The target is a Rieske (2Fe-2S) protein from Rhodobacterales: MTPCPVALSRDLPPGGVKRVFARGRELALWRGASGQVAAWDNRCPHRGMRLSHGFVRGDRLACLYHGWQYGTDGTCAHIPAHPELCPPATIRATGCDAAEAGGVIWVAPEGYAAPPELPRGLVALRSLTFRCDAARLARICGLEAAPVLYLPDHPSLVILPNPLPGGQVEAHVLTAPLPAADRVAAVHLTEALRRAAEAEETA

The starting binder was a 113-residue nanobody: DVQLVESGGGLVQPGGSLRLSCAASESIDDLLFMAWYRQGPGEQRELVAVIIKDKFKYYADSVKGRFTISRDNAKNMVYLLMSNLRPEDTAVYYCNRHLVGPWGQGTQVTVSS

Structure prediction before any mutation:
């Protein structure tokens, strides 16, 4: 099973945390100060608060509500109300394997899977959300649905779709390196694709 | 590979109209995008309009409501109908199917009173 592209690497700096989805599974995606990435079920083991609302402290994610801190391996490392306590190993955040490749963060919700190989030298352009499903996004591009969409007449554009709840799809777009004006044009082209996909029903 | 030749530019007064043409040397039936770009004096090239297949049209905010893109696949032509032209529309206009070059010669549009 191909892993899900859940974010562009540049959009999750050290200390960043964000909510993402991988095949319907809601995850807290975060990066520690060391640069390690973790993708956890978006519920604190303590009281189920969304971990994506928390804060990164070094290489730990602190839950917003009671400040419980979890290391990148998921183990609870600190309980502020009981700072002398060594938390039991059974208190842990759980999640999915995450990997970085090609400037993209990939998550494998059904067990390890290698990210697809992408052409060398691609750089991040942007991410955007379409109010349509992944199949419709592919059709607007003149393609069959696939984990990686290579636009037929734009060999420098690669689209990585990630289905979201509610019949939407998030697209992470990569390009070959482009001069600044051409990058702006590429952004506008991706906006044109979104408007086409959202405005036109499949015939 | 595909040669694109722009034409139809000229000198026009503000409020006037022009129709730009883009003639392709080969079939454009299978091309996903056809687009018009422009580059004003001392400015960077910007996307003006794009047509996706023969149905969806997208316009930069600066020209929305005044410009219309269309394509005629049988004639291998793409058009840009420009109306209510303003001095800030003065630019060399380029037709292209790619995000980057090669670019054609373009066609000069000058809007001056």
């Amino acid at each position: 099973m191909t892993p899900c592209p859940v974010a562009l690497s540049r959009d999750l700096p050290p200390g960043g945390v964000k909510r993402v989805f991988a095949r319907g599974r809601e995850l807290a995606l975060w990066r520690g100060a060391s640069g390690q990435v973790a993708a956890w079920d978006n519920r604190c083991p303590h009281r189920g608060m969304r971990l994506s609302h928390g804060f990164v402290r070094g290489d730990r994610l602190a839950c917003l509500y009671h400040g419980w801190q979890y290391g990148t391996d998921g183990t609870c490392a600190h309980i502020p109300a009981h700072p002398e306590l060594c938390p039991p190993a059974t208190i842990r955040a759980t999640g999915c394997d995450a990997a970085e490749a090609g400037g993209v963060i990939w998550v494998a919700p059904e067990g390890y899977a290698a990210p697809p190989e992408l052409p060398r030298g691609l750089v991040a352009l942007r991410s955007l959300t379409f109010r349509c499903d992944a199949a419709r996004l592919a059709r607007i591009c003149g393609l069959e649905a696939a984990p990686v969409l290579y636009l037929p007449d734009h060999p420098s554009l690669v689209i990585l779709p990630n289905p979201l709840p509610g019949g939407q799809v998030e697209a992470h777009v990569l390009t070959a390196p482009l001069p600044a004006a051409d990058r702006v044009a590429a952004v506008h082209l991706t906006e044109a694709l979104r408007r086409a996909a959202e405005a036109e029903e499949t015939a | 590979d595909v040669q694109l030749v722009e034409s139809g530019g000229g000198l026009v007064q503000p409020g006037g109209s022009l129709r730009l043409s883009c003639a392709a040397s080969e079939s454009i039936d299978d091309l996903l995008f056809m687009a018009w770009y422009r580059q004003g004096p001392g400015e960077q090239r910007e996307l003006v309009a794009v047509i996706i297949k023969d149905k969806f049209k997208y316009y930069a905010d600066s020209v929305k409501g005044r410009f219309t893109i269309s394509r005629d696949n049988a004639k291998n032509m793409v058009y840009l109908l420009m109306s209510n032209l303003r001095p800030e529309d003065t630019a060399v206009y380029y037709c292209n199917r790619h995000l980057v070059g090669p670019w054609g010669q373009g066609t000069q549009v000058t809007v001056s009173s």

The site centered on a target helix with a largely nonpolar face (A185, L189, A192, L193), bordered by D182, H188, E191 and R195. Beside it lay C141, L151 and a loop carrying D153 and H154. The nanobody's CDR1 and CDR3 reached both loop and helix, while CDR2 and several framework residues lay along the helix.

Numbering is sequential along each chain and follows no antibody scheme. Every structure and binding outcome here was computed, and none was measured.

## Candidate 1: CDR1 and CDR2

L32A+F33K+K55R+F56P was predicted to diminish binding sharply relative to the start. The binder's L32 had touched target C141 and L151, F33 had covered L151, L189 and L193, and F56 had rested against the helix near R195. The mutant had no reliable pose. Lost nonpolar contact and a charge facing leucines are plausible causes, though no single mutation can be blamed.

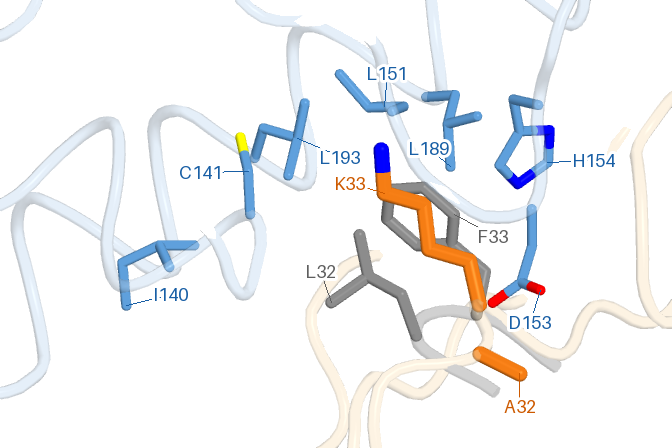
F33K and L32A, laid onto the earlier pose near target C141, L151, L189 and L193, with old side chains gray, new ones orange and target residues blue. The close-ups each come from a single predicted structure, whose polar contacts are dashed; the description keeps to bonds found in a majority of the models.

## Candidate 2: glycine at 33

D30Y+F33G+K55H ranked far worse than the start. On the binder, D30 had only grazed target D153, and K55 had no lasting contact. That makes F33G the likeliest culprit, since it removed the ring from the target's leucines and probably loosened CDR1. The complex could not be modelled with confidence.

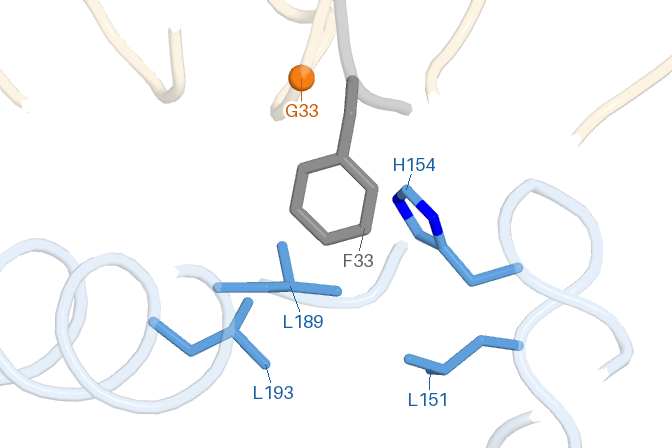
F33G beside target L151, H154, L189 and L193.

## Candidate 3: CDR2 and CDR3

With F56V+Y58D+L99G+V100K, predicted affinity decreased steeply. The binder's F56 and Y58 had flanked target R195, L99 had nestled among H154, L157, A186 and L189, and V100 had met L178 and D182. Stripping nonpolar surface from both loops may have been too much, but no dependable pose emerged to check this.

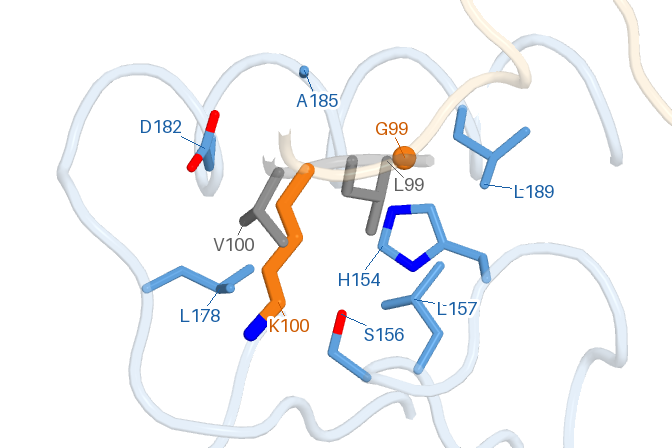
L99G and V100K near target H154, L157, L178 and D182.

## Candidate 4: two lysines and a methionine

L31K+L32M+Y58K was expected to hurt badly. The binder's L31 had leaned on target D153, L32 on C141 and L151, and Y58 on E191, A192 and R195. The new contacts were uncertain, though a lysine at 58 might be repelled by the target's R195.

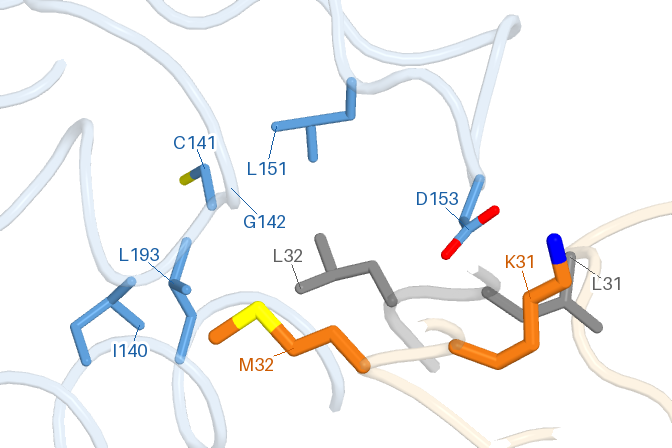
L32M and L31K near target C141, L151 and D153.

## Candidate 5: resizing CDR1 side chains

L32W+F33V ranked worse than the start. Tryptophan added bulk where leucine had met target C141 and L151, while valine offered less reach toward L189 and L193. The pair may have fitted this surface poorly, but its placement remained unresolved.

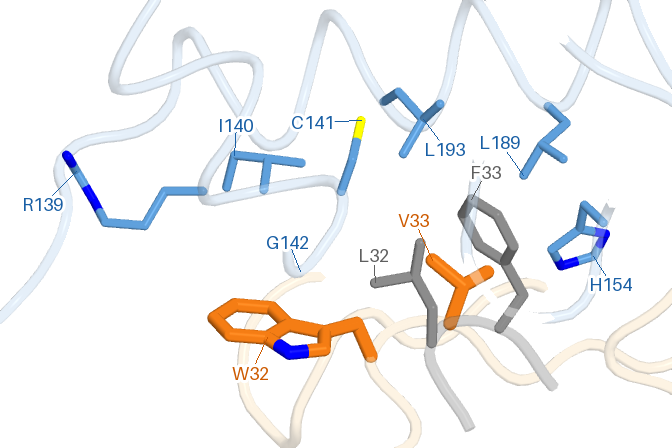
L32W and F33V with target C141, H154, L189 and L193.

## Candidate 6: proline and histidine

Predicted affinity fell far below the start with F33P+Y58H. Proline removed the ring facing the target's leucines and constrained the backbone, while histidine put a smaller, more polar ring beside target A192 and R195. Either could have contributed, and no trustworthy pose was found.

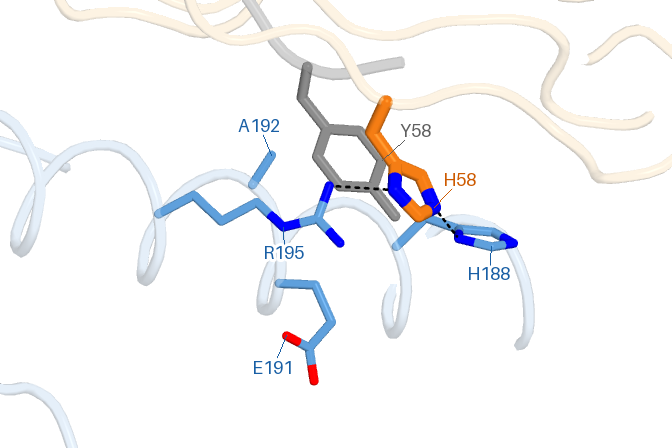
Y58H near target H188, E191, A192 and R195.

## Candidate 7: three neighbors in CDR2

F56V+K57A+Y58D was predicted to boost binding and became the best design so far. The binder's V56 still touched target R195 and A196, though no longer A199. Position 57, previously without a steady partner, made a backbone hydrogen bond to R195. D58 formed a salt bridge with that arginine and a hydrogen bond to target H188.

A carboxylate appears to suit this polar edge of the helix. F56V and Y58D were also in candidate 3, suggesting that its trouble lay in the CDR3 mutations or the absence of K57A.

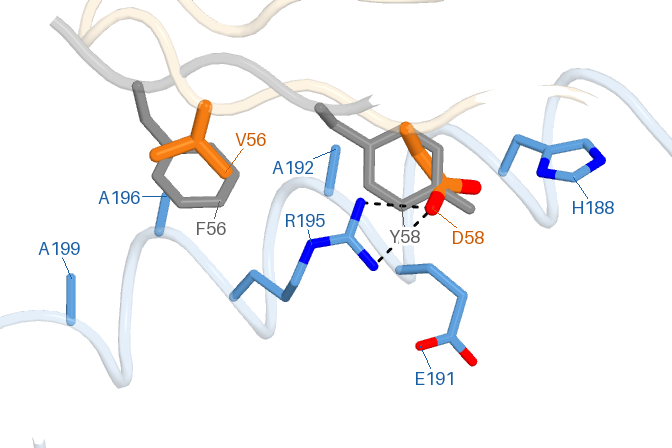
Y58D and F56V alongside target H188, R195 and A196.

## Candidate 8: positions 52 and 99

Added to candidate 7, I52P+L99Y ranked far worse. The binder's I52 had covered target A192, L193 and A196, and L99 had sat against H154, A185 and L189. Proline may have distorted CDR2, and tyrosine may have crowded its site, but the predicted arrangement was too uncertain to tell.

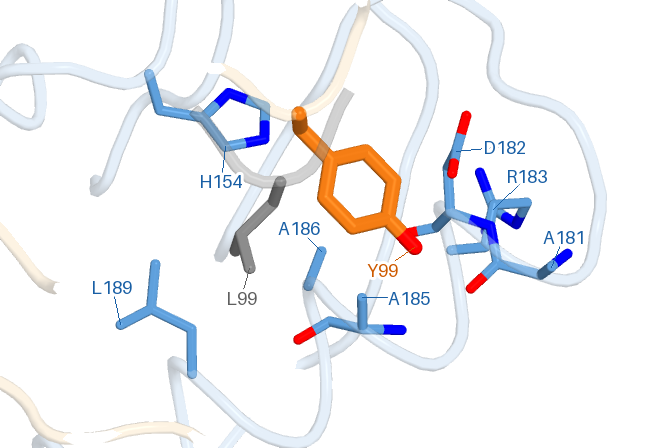
L99Y laid onto the earlier pose, near target H154, D182, A185 and L189.

## Candidate 9: polar side chains in CDR1

D30N+F33T was expected to hurt relative to candidate 7. N30 lost a faint contact with target D153. T33 kept touching L189 and gained a hydrogen bond to H154, but the binder's neighboring L32 came away from target L151 and L193. The new bond apparently did not repay the lost nonpolar contact.

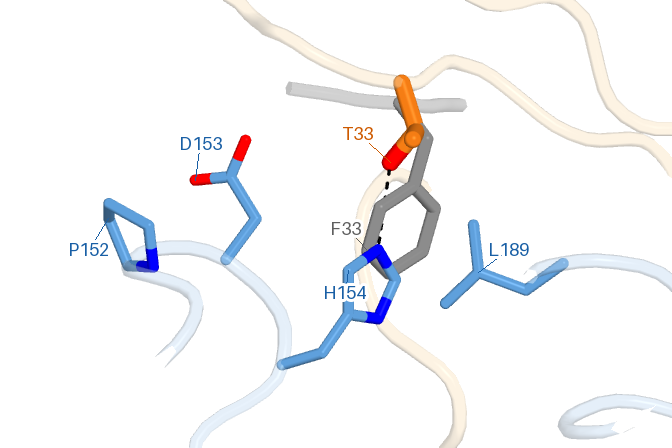
F33T beside target D153, H154 and L189.

## Candidate 10: CDR1 and CDR3

For D30G+L31I+L99G, predicted affinity decreased greatly from candidate 7. The binder's D30 and L31 had only brushed target D153, whereas L99 had lain against H154, A185 and L189. No convincing pose remained, perhaps because that surface was left uncovered or because glycines made both loops too flexible.

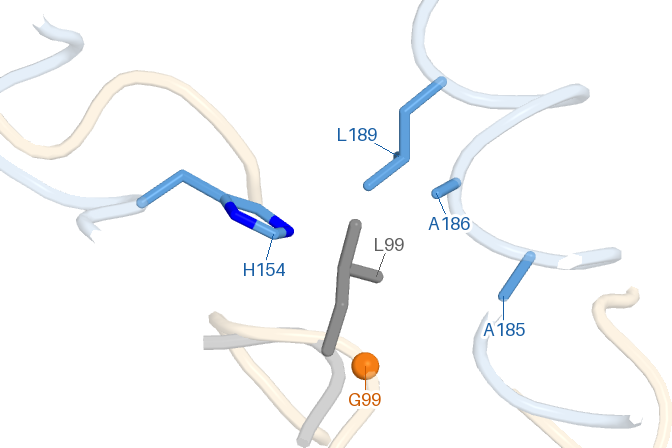
L99G with target H154, A185, A186 and L189.

## Candidate 11: all three CDRs

F33A+K53R+K55G+H98I ranked better than candidate 7 and was carried forward. The binder's A33 retained contact with target L189. Position 98 gave up a hydrogen bond to the target's D153 backbone and, as isoleucine, met A185. Both A33 and I98 made backbone hydrogen bonds to target H154, while the binder's L99 shifted toward L157, L178 and D182. In CDR2, R53 merely skimmed target residues 140 to 142, and G55 had no steady partner.

The loops seem to have settled around H154 in a new way, although no mutation can be credited alone.

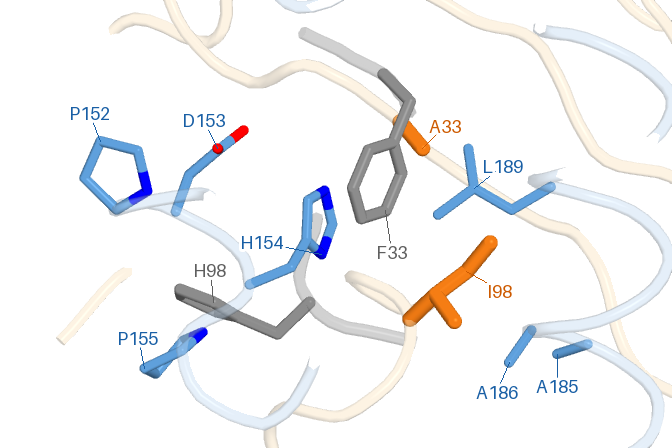
H98I and F33A around target D153, H154, A185 and L189.

## Candidate 12: positions 34 and 99

Predicted affinity increased when M34L+L99G was added to candidate 11, giving a new best design so far. Binder residue 34 had no steady target contact before or after. G99 gave up leucine's contacts with target L157 and L178 but made a backbone hydrogen bond to D182, and the binder's I98 now reached L189.

L99G had also appeared in candidates 3 and 10, which both had histidine at 98. Here, I98 may have covered the surface that once needed L99. An indirect effect of M34L is also possible.

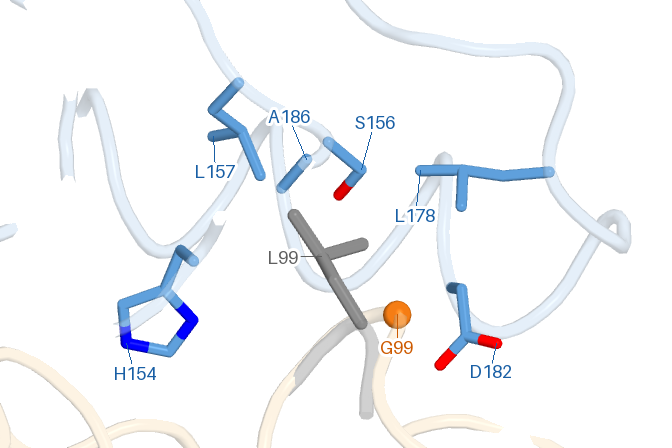
L99G near target H154, L157, L178 and D182.

## Candidate 13: rings in CDR3

I98Y+G99H was predicted to diminish binding compared with candidate 12. Y98 reached target L157 and hydrogen-bonded to the A186 backbone, and H99 touched D182. However, the backbone hydrogen bonds from binder positions 33 and 98 to H154, and from 99 to D182, disappeared. The larger rings may have pushed the loops out of place.

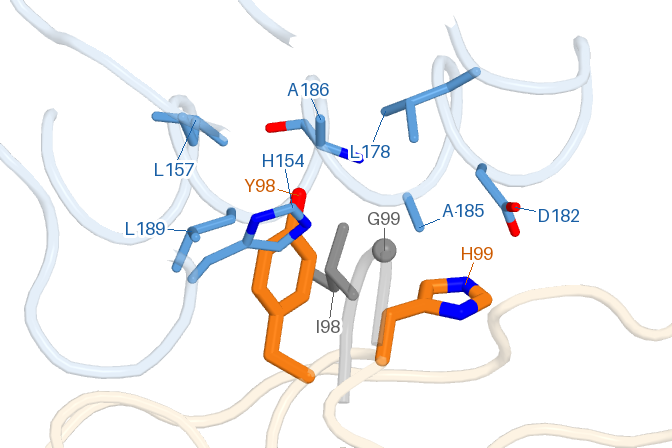
I98Y and G99H among target H154, L157, D182 and A186.

## Candidate 14: positions 30 and 31

D30N+L31V left predicted affinity essentially unchanged and was not kept. N30 grazed target D153 as aspartate had, and V31 touched it more lightly than leucine. The binder's R97 also lost its hydrogen bond to the D153 backbone, so these contacts may contribute little.

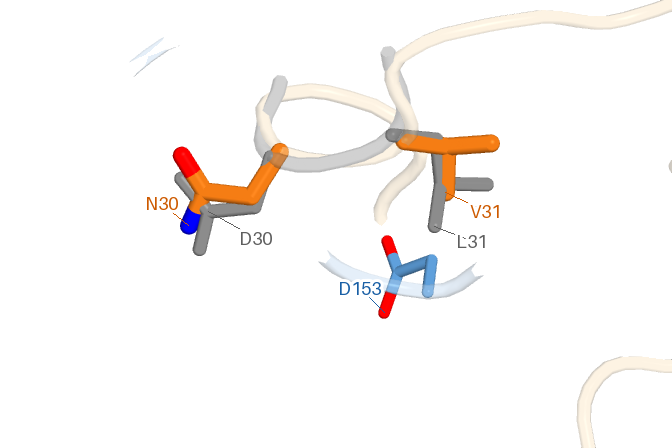
L31V and D30N beside target D153.

## Candidate 15: aromatics in CDR2

V50W+R53Y ranked far below candidate 12. The binder's V50 had fitted against target A185, H188 and L189, while R53 had only marginal contacts. Tryptophan was probably too large to sit against the helix, though without a credible pose that remains an inference.

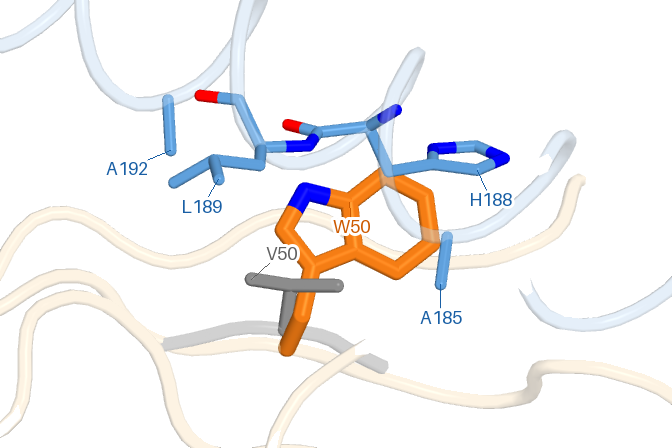
V50W laid onto the earlier pose, against target A185, H188, L189 and A192.

## The final design

Candidate 12 was the best overall and ranked far better than the start. It carried F33A+M34L+K53R+K55G+F56V+K57A+Y58D+H98I+L99G, and its interface was predicted with confidence.

Its sequence was: DVQLVESGGGLVQPGGSLRLSCAASESIDDLLALAWYRQGPGEQRELVAVIIRDGVADYADSVKGRFTISRDNAKNMVYLLMSNLRPEDTAVYYCNRIGVGPWGQGTQVTVSS

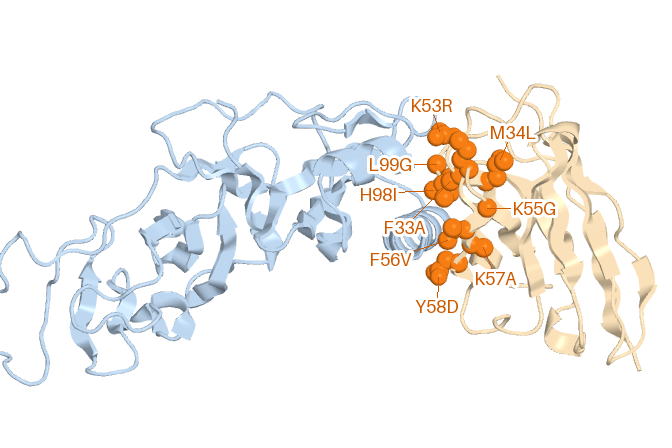
The final complex, with the target pale blue, the binder pale orange and side chains that differ from the start as orange spheres.

## What this target wants

The predictions favor modest nonpolar side chains over the target's helix and neighboring strand. Binder L32, L47, V50, I52, V56 and I98 supplied that cover, with Y37 adding a hydrogen bond to target D182. At the polar edge, they favor aspartate at binder position 58, facing target H188 and R195.

They also favor close backbone approaches: binder 33 and 98 to target H154, 57 to R195, and 99 to D182. Alanine at 33 and 57 and glycine at 99 suited this arrangement, but each arrived with other mutations, and G99 ranked better only alongside I98 and L34.

The rankings argue against bulky rings at binder positions 50, 98 and 99, prolines at the interface, and lysine at 33 or 58, although all were tested only in combinations. They also caution against gaining a hydrogen bond at the cost of a neighbor's fit.